# Reading an interface: a minibinder against a DUF2917 domain-containing protein

The target is a DUF2917 domain-containing protein from the bacterium *Paracidovorax*; DUF marks a domain of unknown function. The sequence modelled may be a single domain of it.

Target sequence: MQALQPSSAFSVECNTTSDATPPRLCLRHREDGDILLDLPGAVMEAQFEAVDGYLVFTTENTPYEEALHVHWIARDGRVLDAVELSAPYTPAIFANAVLAAPRTVRFTFFNDGRLWSVEVARTPRRQWHGPPYPARRRARWWRPGWLLIAVQ

The binder is an 89-residue minibinder, and the first incumbent was this design.

Starting binder sequence: MLSEEELVELAERLAEVMREEVRRDPELRARFVRIGDVDLFARVSLNPNSERLGSVFVKAPDRPRPLVVSWFRDGSMKVERVESPRRRR

Co-folded model of the target and the binder:
């Protein structure tokens, strides 16, 4: 069993500078230059790794409606699961990220006192309930997922 | 109760304060200010390559769309009313 650890595996190679389109990030693996990620966002806020993958947090850097994107990525660079956290007309700052449990990152996002967490399951699980509002899974609802998001 | 012009002036003043405070405190990321029924959320850009250095988001109860005042690397400021991609139709 492998716990998450802070990571420096990826660096930002390019990002969108235009305000006219949804922002995109290119992340390149420092040790394996053939692994290149194309993710939503403009800023890589945090990254973590375990033996079975990478957990990457990106934000769009939007002044009126911030969005957090959380991706679970296989060691070979395939995106396995993704969750988005955003609400209409709601600014936010990703902050106070900590490893609260071996495979769980806890953080704040909205300026409202709520604590969010993302746990990475060891194997994908079917989820009969959606994540708490305003979090959303990118995958269709019937697909199993690795990312378990909660709010306290 | 603030007029449109007063809201813009307030947001521009907060933007100027933020610009100066960030120069003195590089760790500053955001300030939340509430004046009466008006919420102002000032933040710096977290993307060092962005032309936008920061912004003030203004939400007032009688306004359906928020006001955003942004300041840019070239020294300019821009005032705009914004619409959420999620609040369509």

The structures here are computer models, and whether each mutation helped or hurt binding was likewise computed, never measured.

The target site mixes strands and loops. It offers acidic residues (D19, E45, E65, E66, E84), prolines (P22, P23, P63, P91), the aromatics Y64 and Y89, and polar N15 and N61. In the starting model, binder F41 sat on a strand against target P91. On the same strand, binder R43 paired with target E66 and hydrogen-bonded to N61 and the backbone of A92. Binder loop residues L46 and N47 met target V43 and N15, while binder F57 lay against target Y64, Y89 and P91. Each round below tested its mutations against the incumbent of the moment.

## E83→N

This round changed binder loop residue E83 to asparagine. The mutant was predicted to be affinity-neutral, and the incumbent stayed. E83 had only grazed target Y64 and Y89, and N83 still grazed Y89. Nearby, binder S84 lost its contacts with target E65 and Y89, while binder V82 and P85 gained packing on Y89. With so little contact at position 83 itself, removing its negative charge probably had little to act on.

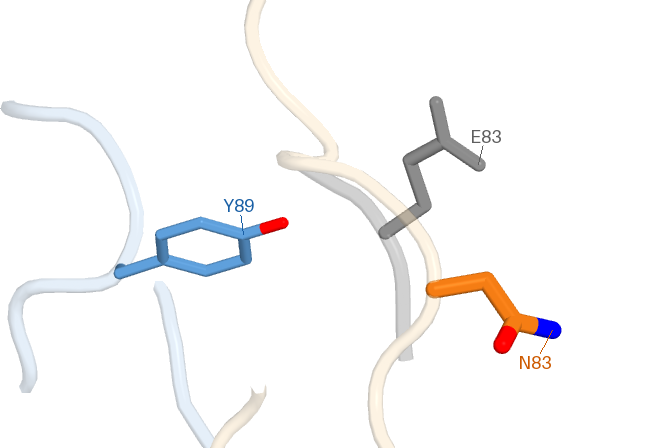
Close-up of E83→N, with the old side chain in gray, the new one in orange and target residue Y89 in blue. The close-ups each come from a single predicted structure, whose polar contacts are dashed; the description keeps to bonds found in a majority of the models.

## R52→S

Here binder loop residue R52 became serine. The verdict was an improved binder, by prediction, and R52→S entered the incumbent. R52 had formed a salt bridge with target D19 and packed against P63; S52 held no steady target contact. Binder R43 gained packing on P63, but binder V68 lost its own. The contacts do not explain the gain: counted alone, they would argue against it.

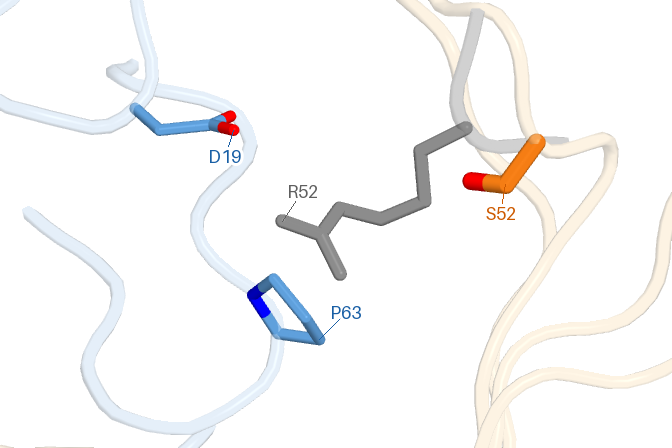
Close-up of R52→S, with target residues D19 and P63.

## K59→Y

Binder K59, on a strand, was replaced by tyrosine. The resulting binder was predicted to engage the target far less tightly than the incumbent, which was kept. K59 had only brushed target Y89, and the model could not place Y59 reliably. The mutation swapped a positive charge for an aromatic ring, but the contacts are too sparse to say why that cost so much.

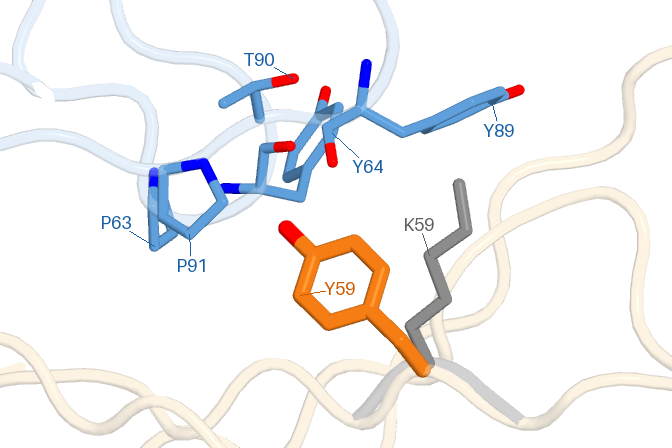
Close-up of K59→Y, laid onto the earlier design's pose, with target residues P63, Y64, Y89, T90 and P91.

## F32→N

This mutation put asparagine in place of F32, on the binder's first strand. It was predicted to bind the target more loosely, so the incumbent did not change. Both F32 and N32 made only light contact with target N111, and binder R86 even gained a hydrogen bond to target S86. The interface therefore offers no clear reason for the loss.

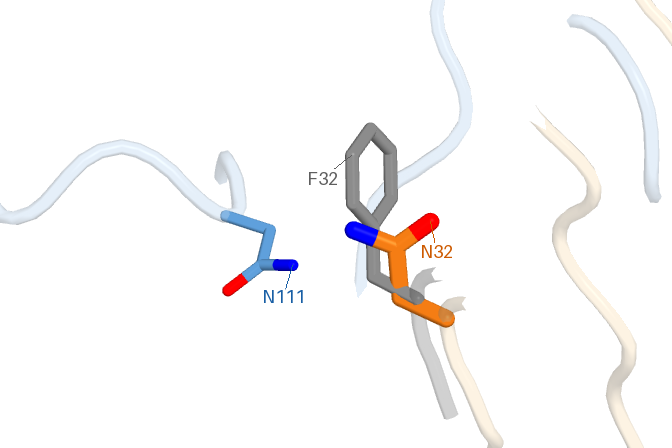
Close-up of F32→N, with target residue N111.

## L46→R/N47→A/N49→P

Three mutations fell together on one binder loop. The triple mutant was classed as affinity-neutral by prediction, and none of its mutations was carried forward. R46 kept the packing on target V43 and the backbone hydrogen bond to N61 that L46 had made, and added a salt bridge with target E45. A47 kept packing on N61 but lost N47's hydrogen bond to N15 and its packing on A42. P49 lost N49's faint touch on N15. A gain at one position may have offset losses at the others, but the combined result cannot show this.

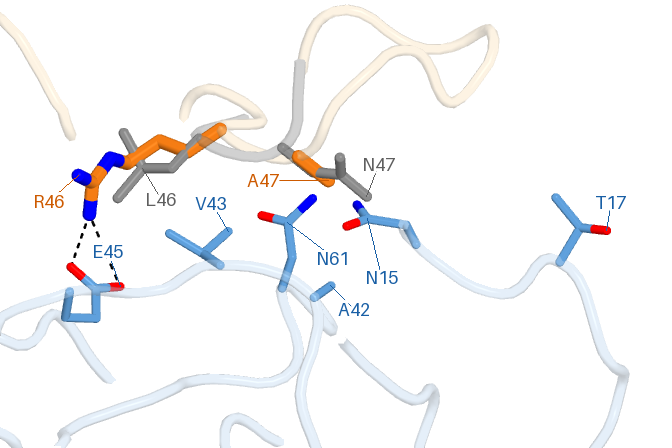
Close-up of L46→R and N47→A, with target residues N15, T17, A42, V43, E45 and N61.

## N49→S

Binder N49, in the same loop, was changed alone to serine. The predicted verdict was a severely impaired binder, and the incumbent was retained. N49 had only lightly touched target N15, and S49 had no reliable placement. Both side chains are polar, though serine's is smaller, so the contacts leave the size of this loss unexplained.

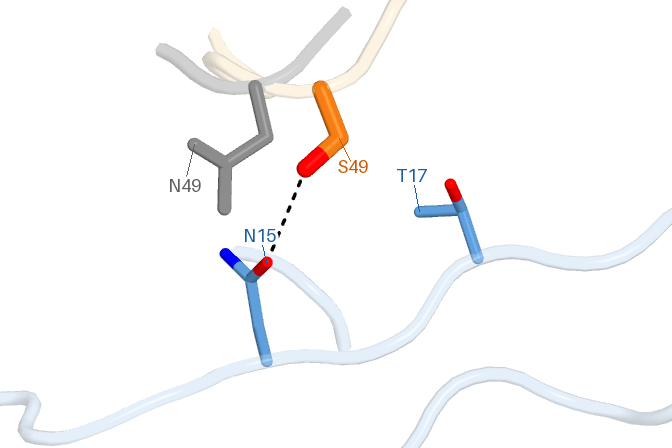
Close-up of N49→S, with target residues N15 and T17.

## F41→W

Tryptophan replaced binder F41, the strand residue packed against target P91 and I93. The variant was predicted to engage the target far less tightly than the incumbent, which remained in place. W41 actually touched more of the target, reaching P91, A92, I93, F110 and N111, while binder F57 lost its packing on target Y89. One possible reading is that the larger ring system was too bulky for this spot; more contact did not mean better predicted binding.

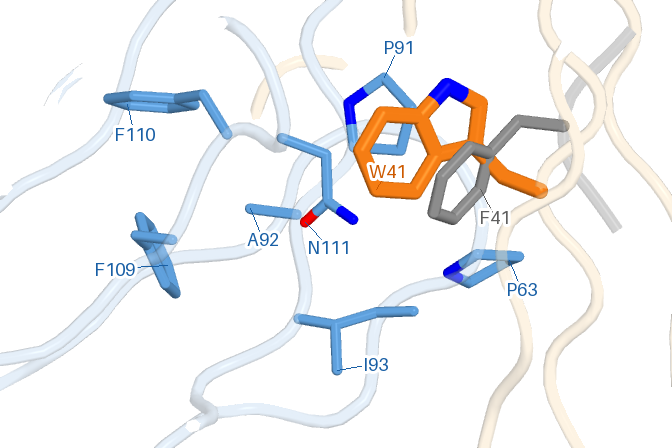
Close-up of F41→W, with target residues P63, P91, A92, I93, F109, F110 and N111.

## K59→S

Position 59 was tested again, this time with serine. The model predicted much looser binding, and K59 stayed in the incumbent. Serine gave up K59's slight touch on target Y89. Elsewhere, binder V68 and V82 gained packing on target P63 and Y89, and binder R43 gained a hydrogen bond to the backbone of T62. However, R43 and S55 lost packing on P63, and S84 lost its hydrogen bond to E65. Like tyrosine, serine lacks lysine's positive charge, which may matter here beyond what the direct contacts show.

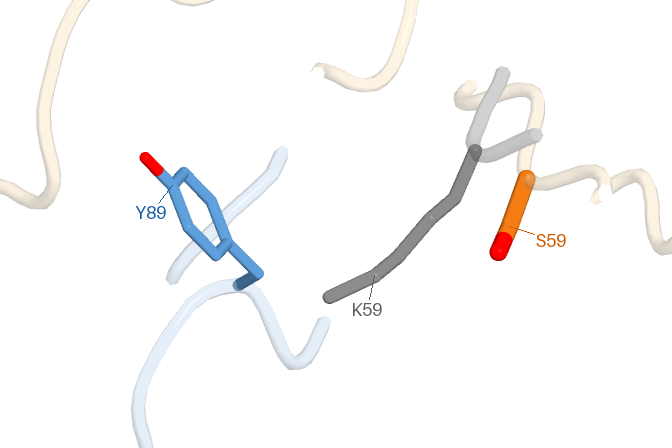
Close-up of K59→S, with target residue Y89.

## R89→N

Binder R89, the last residue of the chain, became asparagine. This mutant was predicted to be strongly affinity-reducing, and the incumbent was unchanged. R89 had packed against target P22, whereas N89 made no steady contact. Binder F57 also lost its packing on target Y89. Asparagine's shorter side chain probably could not cover the same surface.

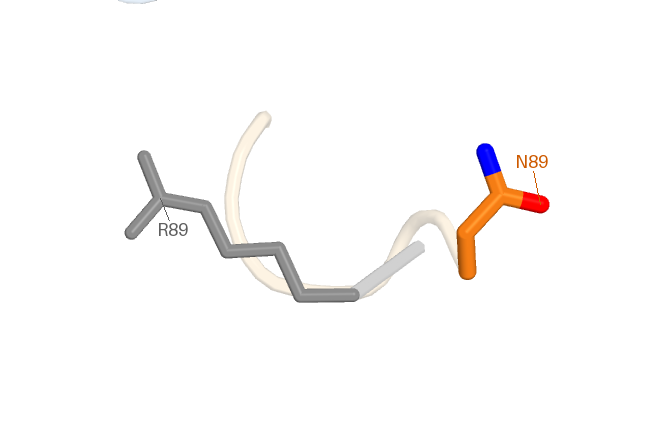
Close-up of R89→N, with the old binder laid onto the new pose and no target residue close enough to be drawn.

## R29→S

Serine took the place of binder loop residue R29. The verdict, again a prediction, was a badly impaired binder, and the incumbent held. R29 had formed a salt bridge with target E45 and a hydrogen bond to the backbone of F94. S29 could not be placed with confidence. Serine is uncharged and cannot replace a salt bridge to E45, which plausibly accounts for at least part of the loss.

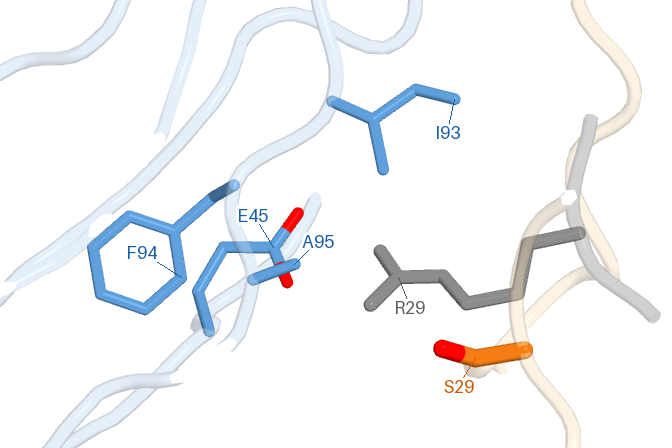
Close-up of R29→S, with target residues E45, I93, F94 and A95.

## F32→T/F57→N/R89→Y

This round combined mutations on two strands and at the chain's end. The triple mutant was predicted to engage the target more tightly than the incumbent, and all three mutations were carried forward. T32 still only grazed target N111. N57 kept packing on P91 but gave up F57's contacts with Y64 and Y89. The binder's Y89 exchanged R89's packing on P22 for hydrogen bonds to target E65, S86 and the backbone of A87, plus packing that included P88 and R136.

The whole pose shifted, with binder F41 gaining N111 and binder R65 and V82 gaining target Y89, while R43 and S84 lost contacts. The new tyrosine's many contacts make it a plausible contributor, but this round cannot divide the credit.

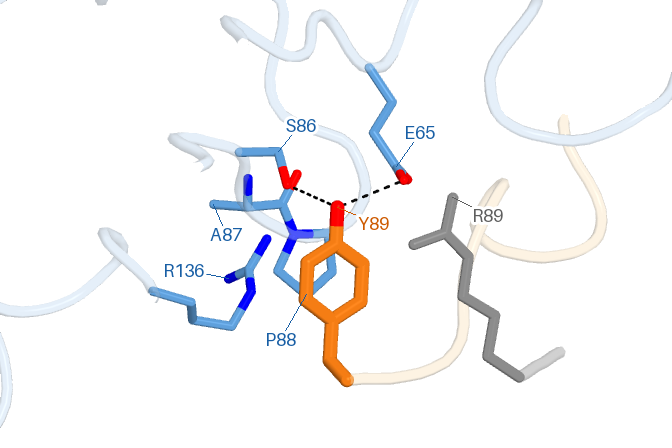
Close-up of R89→Y, with the old binder laid onto the new pose and target residues E65, S86, A87, P88 and R136.

## R29→K/K59→S/S84→T

Three binder positions changed at once. The combination was predicted to bind the target far more loosely, and the incumbent stood. R29 had paired with target E45, packed on I93 and hydrogen-bonded to the backbone of F94; K59 had hydrogen-bonded to the backbone of target Y89; S84 had barely met Y64 and Y89. None of the replacements had a dependable placement. K59→S had already been predicted to be very costly alone, so this result says little about whether lysine could serve at position 29.

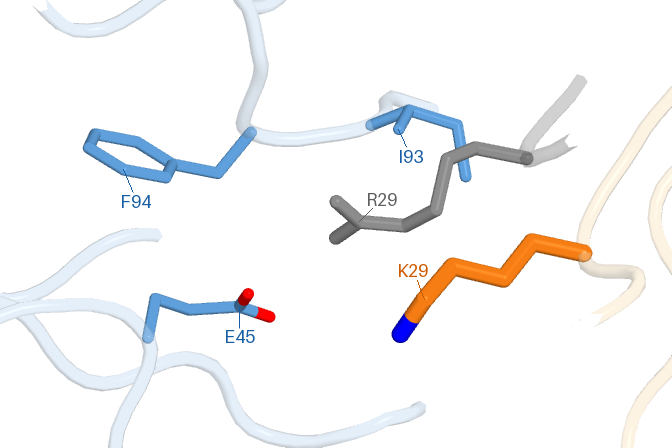
Close-up of R29→K, with target residues E45, I93 and F94.

## L46→R

The arginine seen earlier in a triple mutant was now tried alone. It was predicted to be affinity-enhancing, and L46→R joined the incumbent. R46 kept L46's packing on target V43 but lost its backbone hydrogen bond to N61, while binder R43 gained a hydrogen bond to the backbone of N61. Binder R86 lost packing on T62 and Y64. A positive charge near target E45 may help, although this model showed no salt bridge between them.

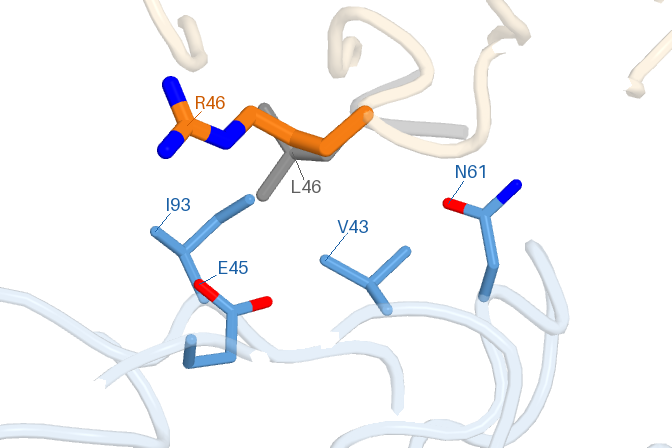
Close-up of L46→R, with target residues V43, E45, N61 and I93.

## N57→A

Alanine replaced the asparagine now at position 57. The predicted verdict was an impaired binder, and N57 was kept. N57 had packed on target Y64 and P91; A57 packed on P63 and P91. Binder T32, F41 and P66 gained contacts, but binder R29 lost its hydrogen bond to the backbone of F94, and R43 lost its packing on N61 and its hydrogen bond to that residue's backbone. Alanine's small, nonpolar side chain may suit this position less well than asparagine's.

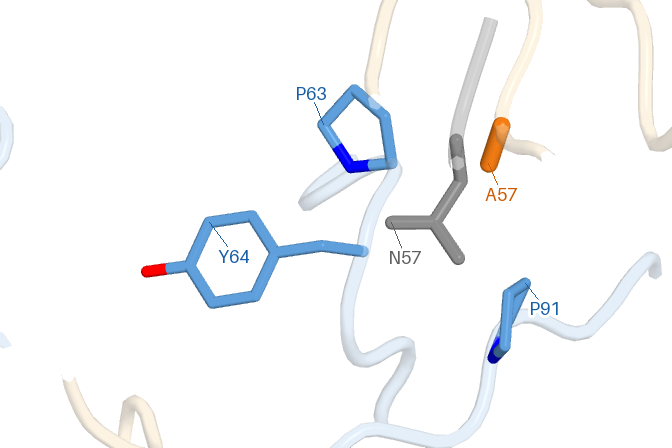
Close-up of N57→A, with target residues P63, Y64 and P91.

## F41→L/R43→Q/R46→A

These mutations changed the central strand and the loop after it. The variant was predicted to engage the target far less tightly than the incumbent, which was retained. F41 had packed on target P91, A92, I93 and N111. R43 had formed a salt bridge with E66 and hydrogen bonds to N61 and the backbones of N61 and A92, while R46 had packed on V43. None of the new side chains was placed reliably. Losing R43's charge opposite E66 is a likely contributor, but the three effects cannot be separated.

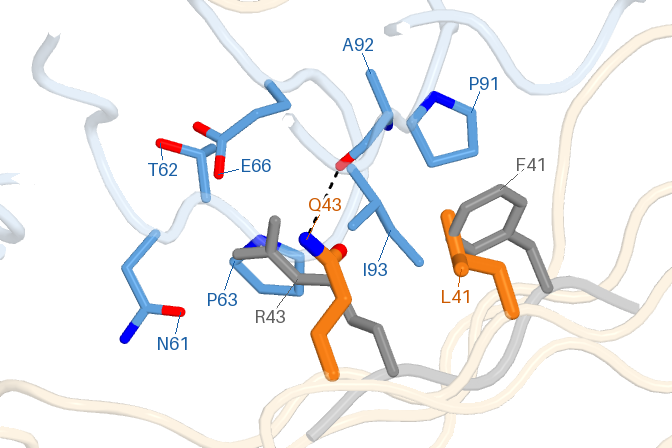
Close-up of F41→L and R43→Q, with target residues N61, T62, P63, E66, P91, A92 and I93.

## R86→V

Binder loop residue R86 became valine. The model predicted binding just like the incumbent's, and the mutation was not adopted. R86 had formed salt bridges with target E60, E65 and E84, yet it also lay close to the like-charged R136. V86 lost those salt bridges, kept the backbone hydrogen bond to E65 and packed on Y64 and E65. Relief from R136 may have offset some of the lost attraction.

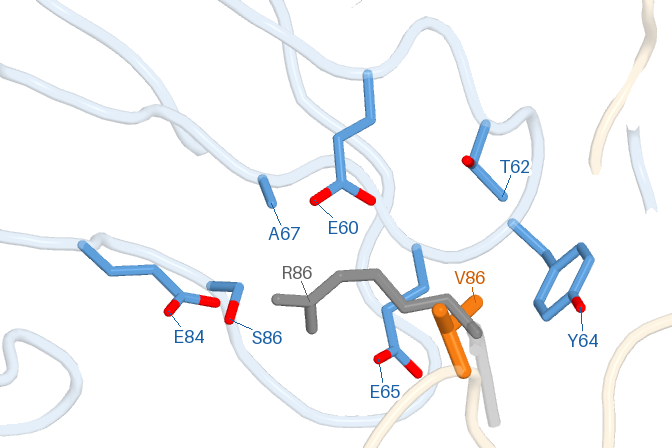
Close-up of R86→V, with target residues E60, T62, Y64, E65, A67, E84 and S86.

## N47→V

Binder N47 was changed to valine. This was predicted to be affinity-reducing, so N47 remained. V47 kept the packing on target N61 but lost the hydrogen bond to N15. Binder N49 also lost a hydrogen bond to N15, and binder R43 lost one to the backbone of N61. Valine's nonpolar side chain cannot hydrogen-bond to N15, a likely part of the cost.

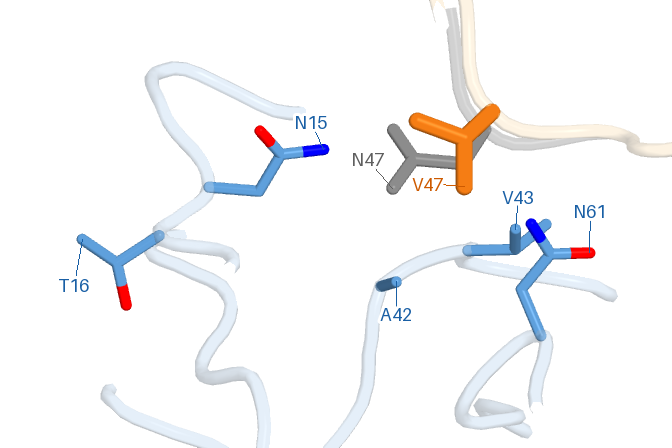
Close-up of N47→V, with target residues N15, T16, A42, V43 and N61.

## Y89→R

The binder's tyrosine at position 89 was returned to arginine. The verdict was an impaired binder, once more by prediction, and Y89 was kept. In this incumbent, Y89 had packed on target P22, P23, P40, E60 and H69 and hydrogen-bonded to the backbones of P23 and G41. R89 held no steady contact, though binder R86 gained contacts with T62 and binder R88 packed on E60. An aromatic side chain probably suits this proline-rich patch better.

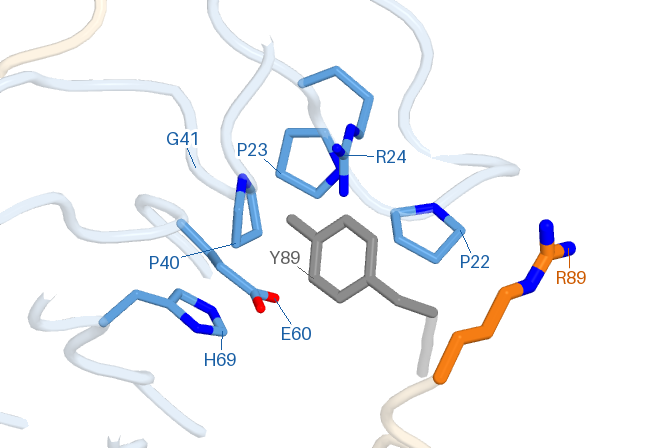
Close-up of Y89→R, with target residues P22, P23, R24, P40, G41, E60 and H69.

## The best design

The overall best was the incumbent set by L46→R. It carries F32→T, L46→R, R52→S, F57→N and R89→Y, and was predicted to bind far better than the starting design.

Final binder sequence: MLSEEELVELAERLAEVMREEVRRDPELRARTVRIGDVDLFARVSRNPNSESLGSVNVKAPDRPRPLVVSWFRDGSMKVERVESPRRRY

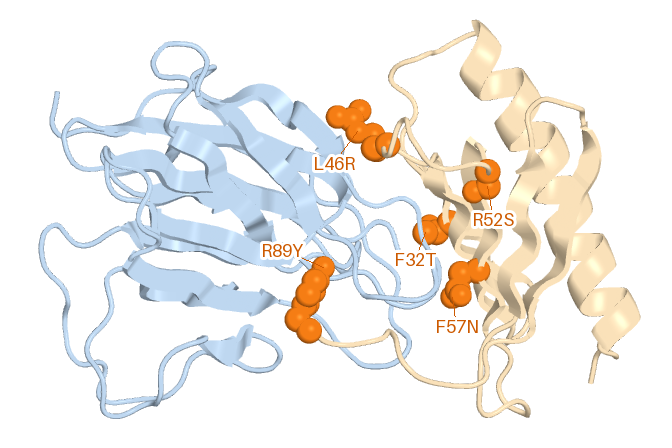
The whole final complex, with the target in pale blue, the binder in pale orange and the side chains that differ from the start as orange spheres.

## What this target wants from a binder

The predictions favor a phenylalanine at binder position 41, against target P91, A92 and I93. Tryptophan was predicted to be much worse there, while leucine was tested only alongside other mutations. They also favor arginine at position 29, facing target E45: serine looked very costly, and lysine remains unresolved. Arginine at 43 is well supported by its contacts with E66 and N61, though its replacement was never tested alone.

Along the loop, arginine at 46 is favored over leucine, and polar asparagines at 47 and 49 are worth keeping near target N15. Lysine at 59 should stay, even though its contacts do not fully show why. At 57, asparagine was preferred to alanine, but its comparison with the original phenylalanine came only in a group. The same doubt covers threonine at 32, where asparagine was predicted to be worse than phenylalanine.

At the chain's end, tyrosine at 89 is favored over arginine, and asparagine fared badly in the earlier background. Not every charged contact earns its place: serine was favored over arginine at 52, and valine matched arginine at 86. The main things to avoid are extra bulk at 41, loss of charge at 29 or 59, and a nonpolar side chain at 47. A longer list of contacts is no guarantee of stronger predicted binding.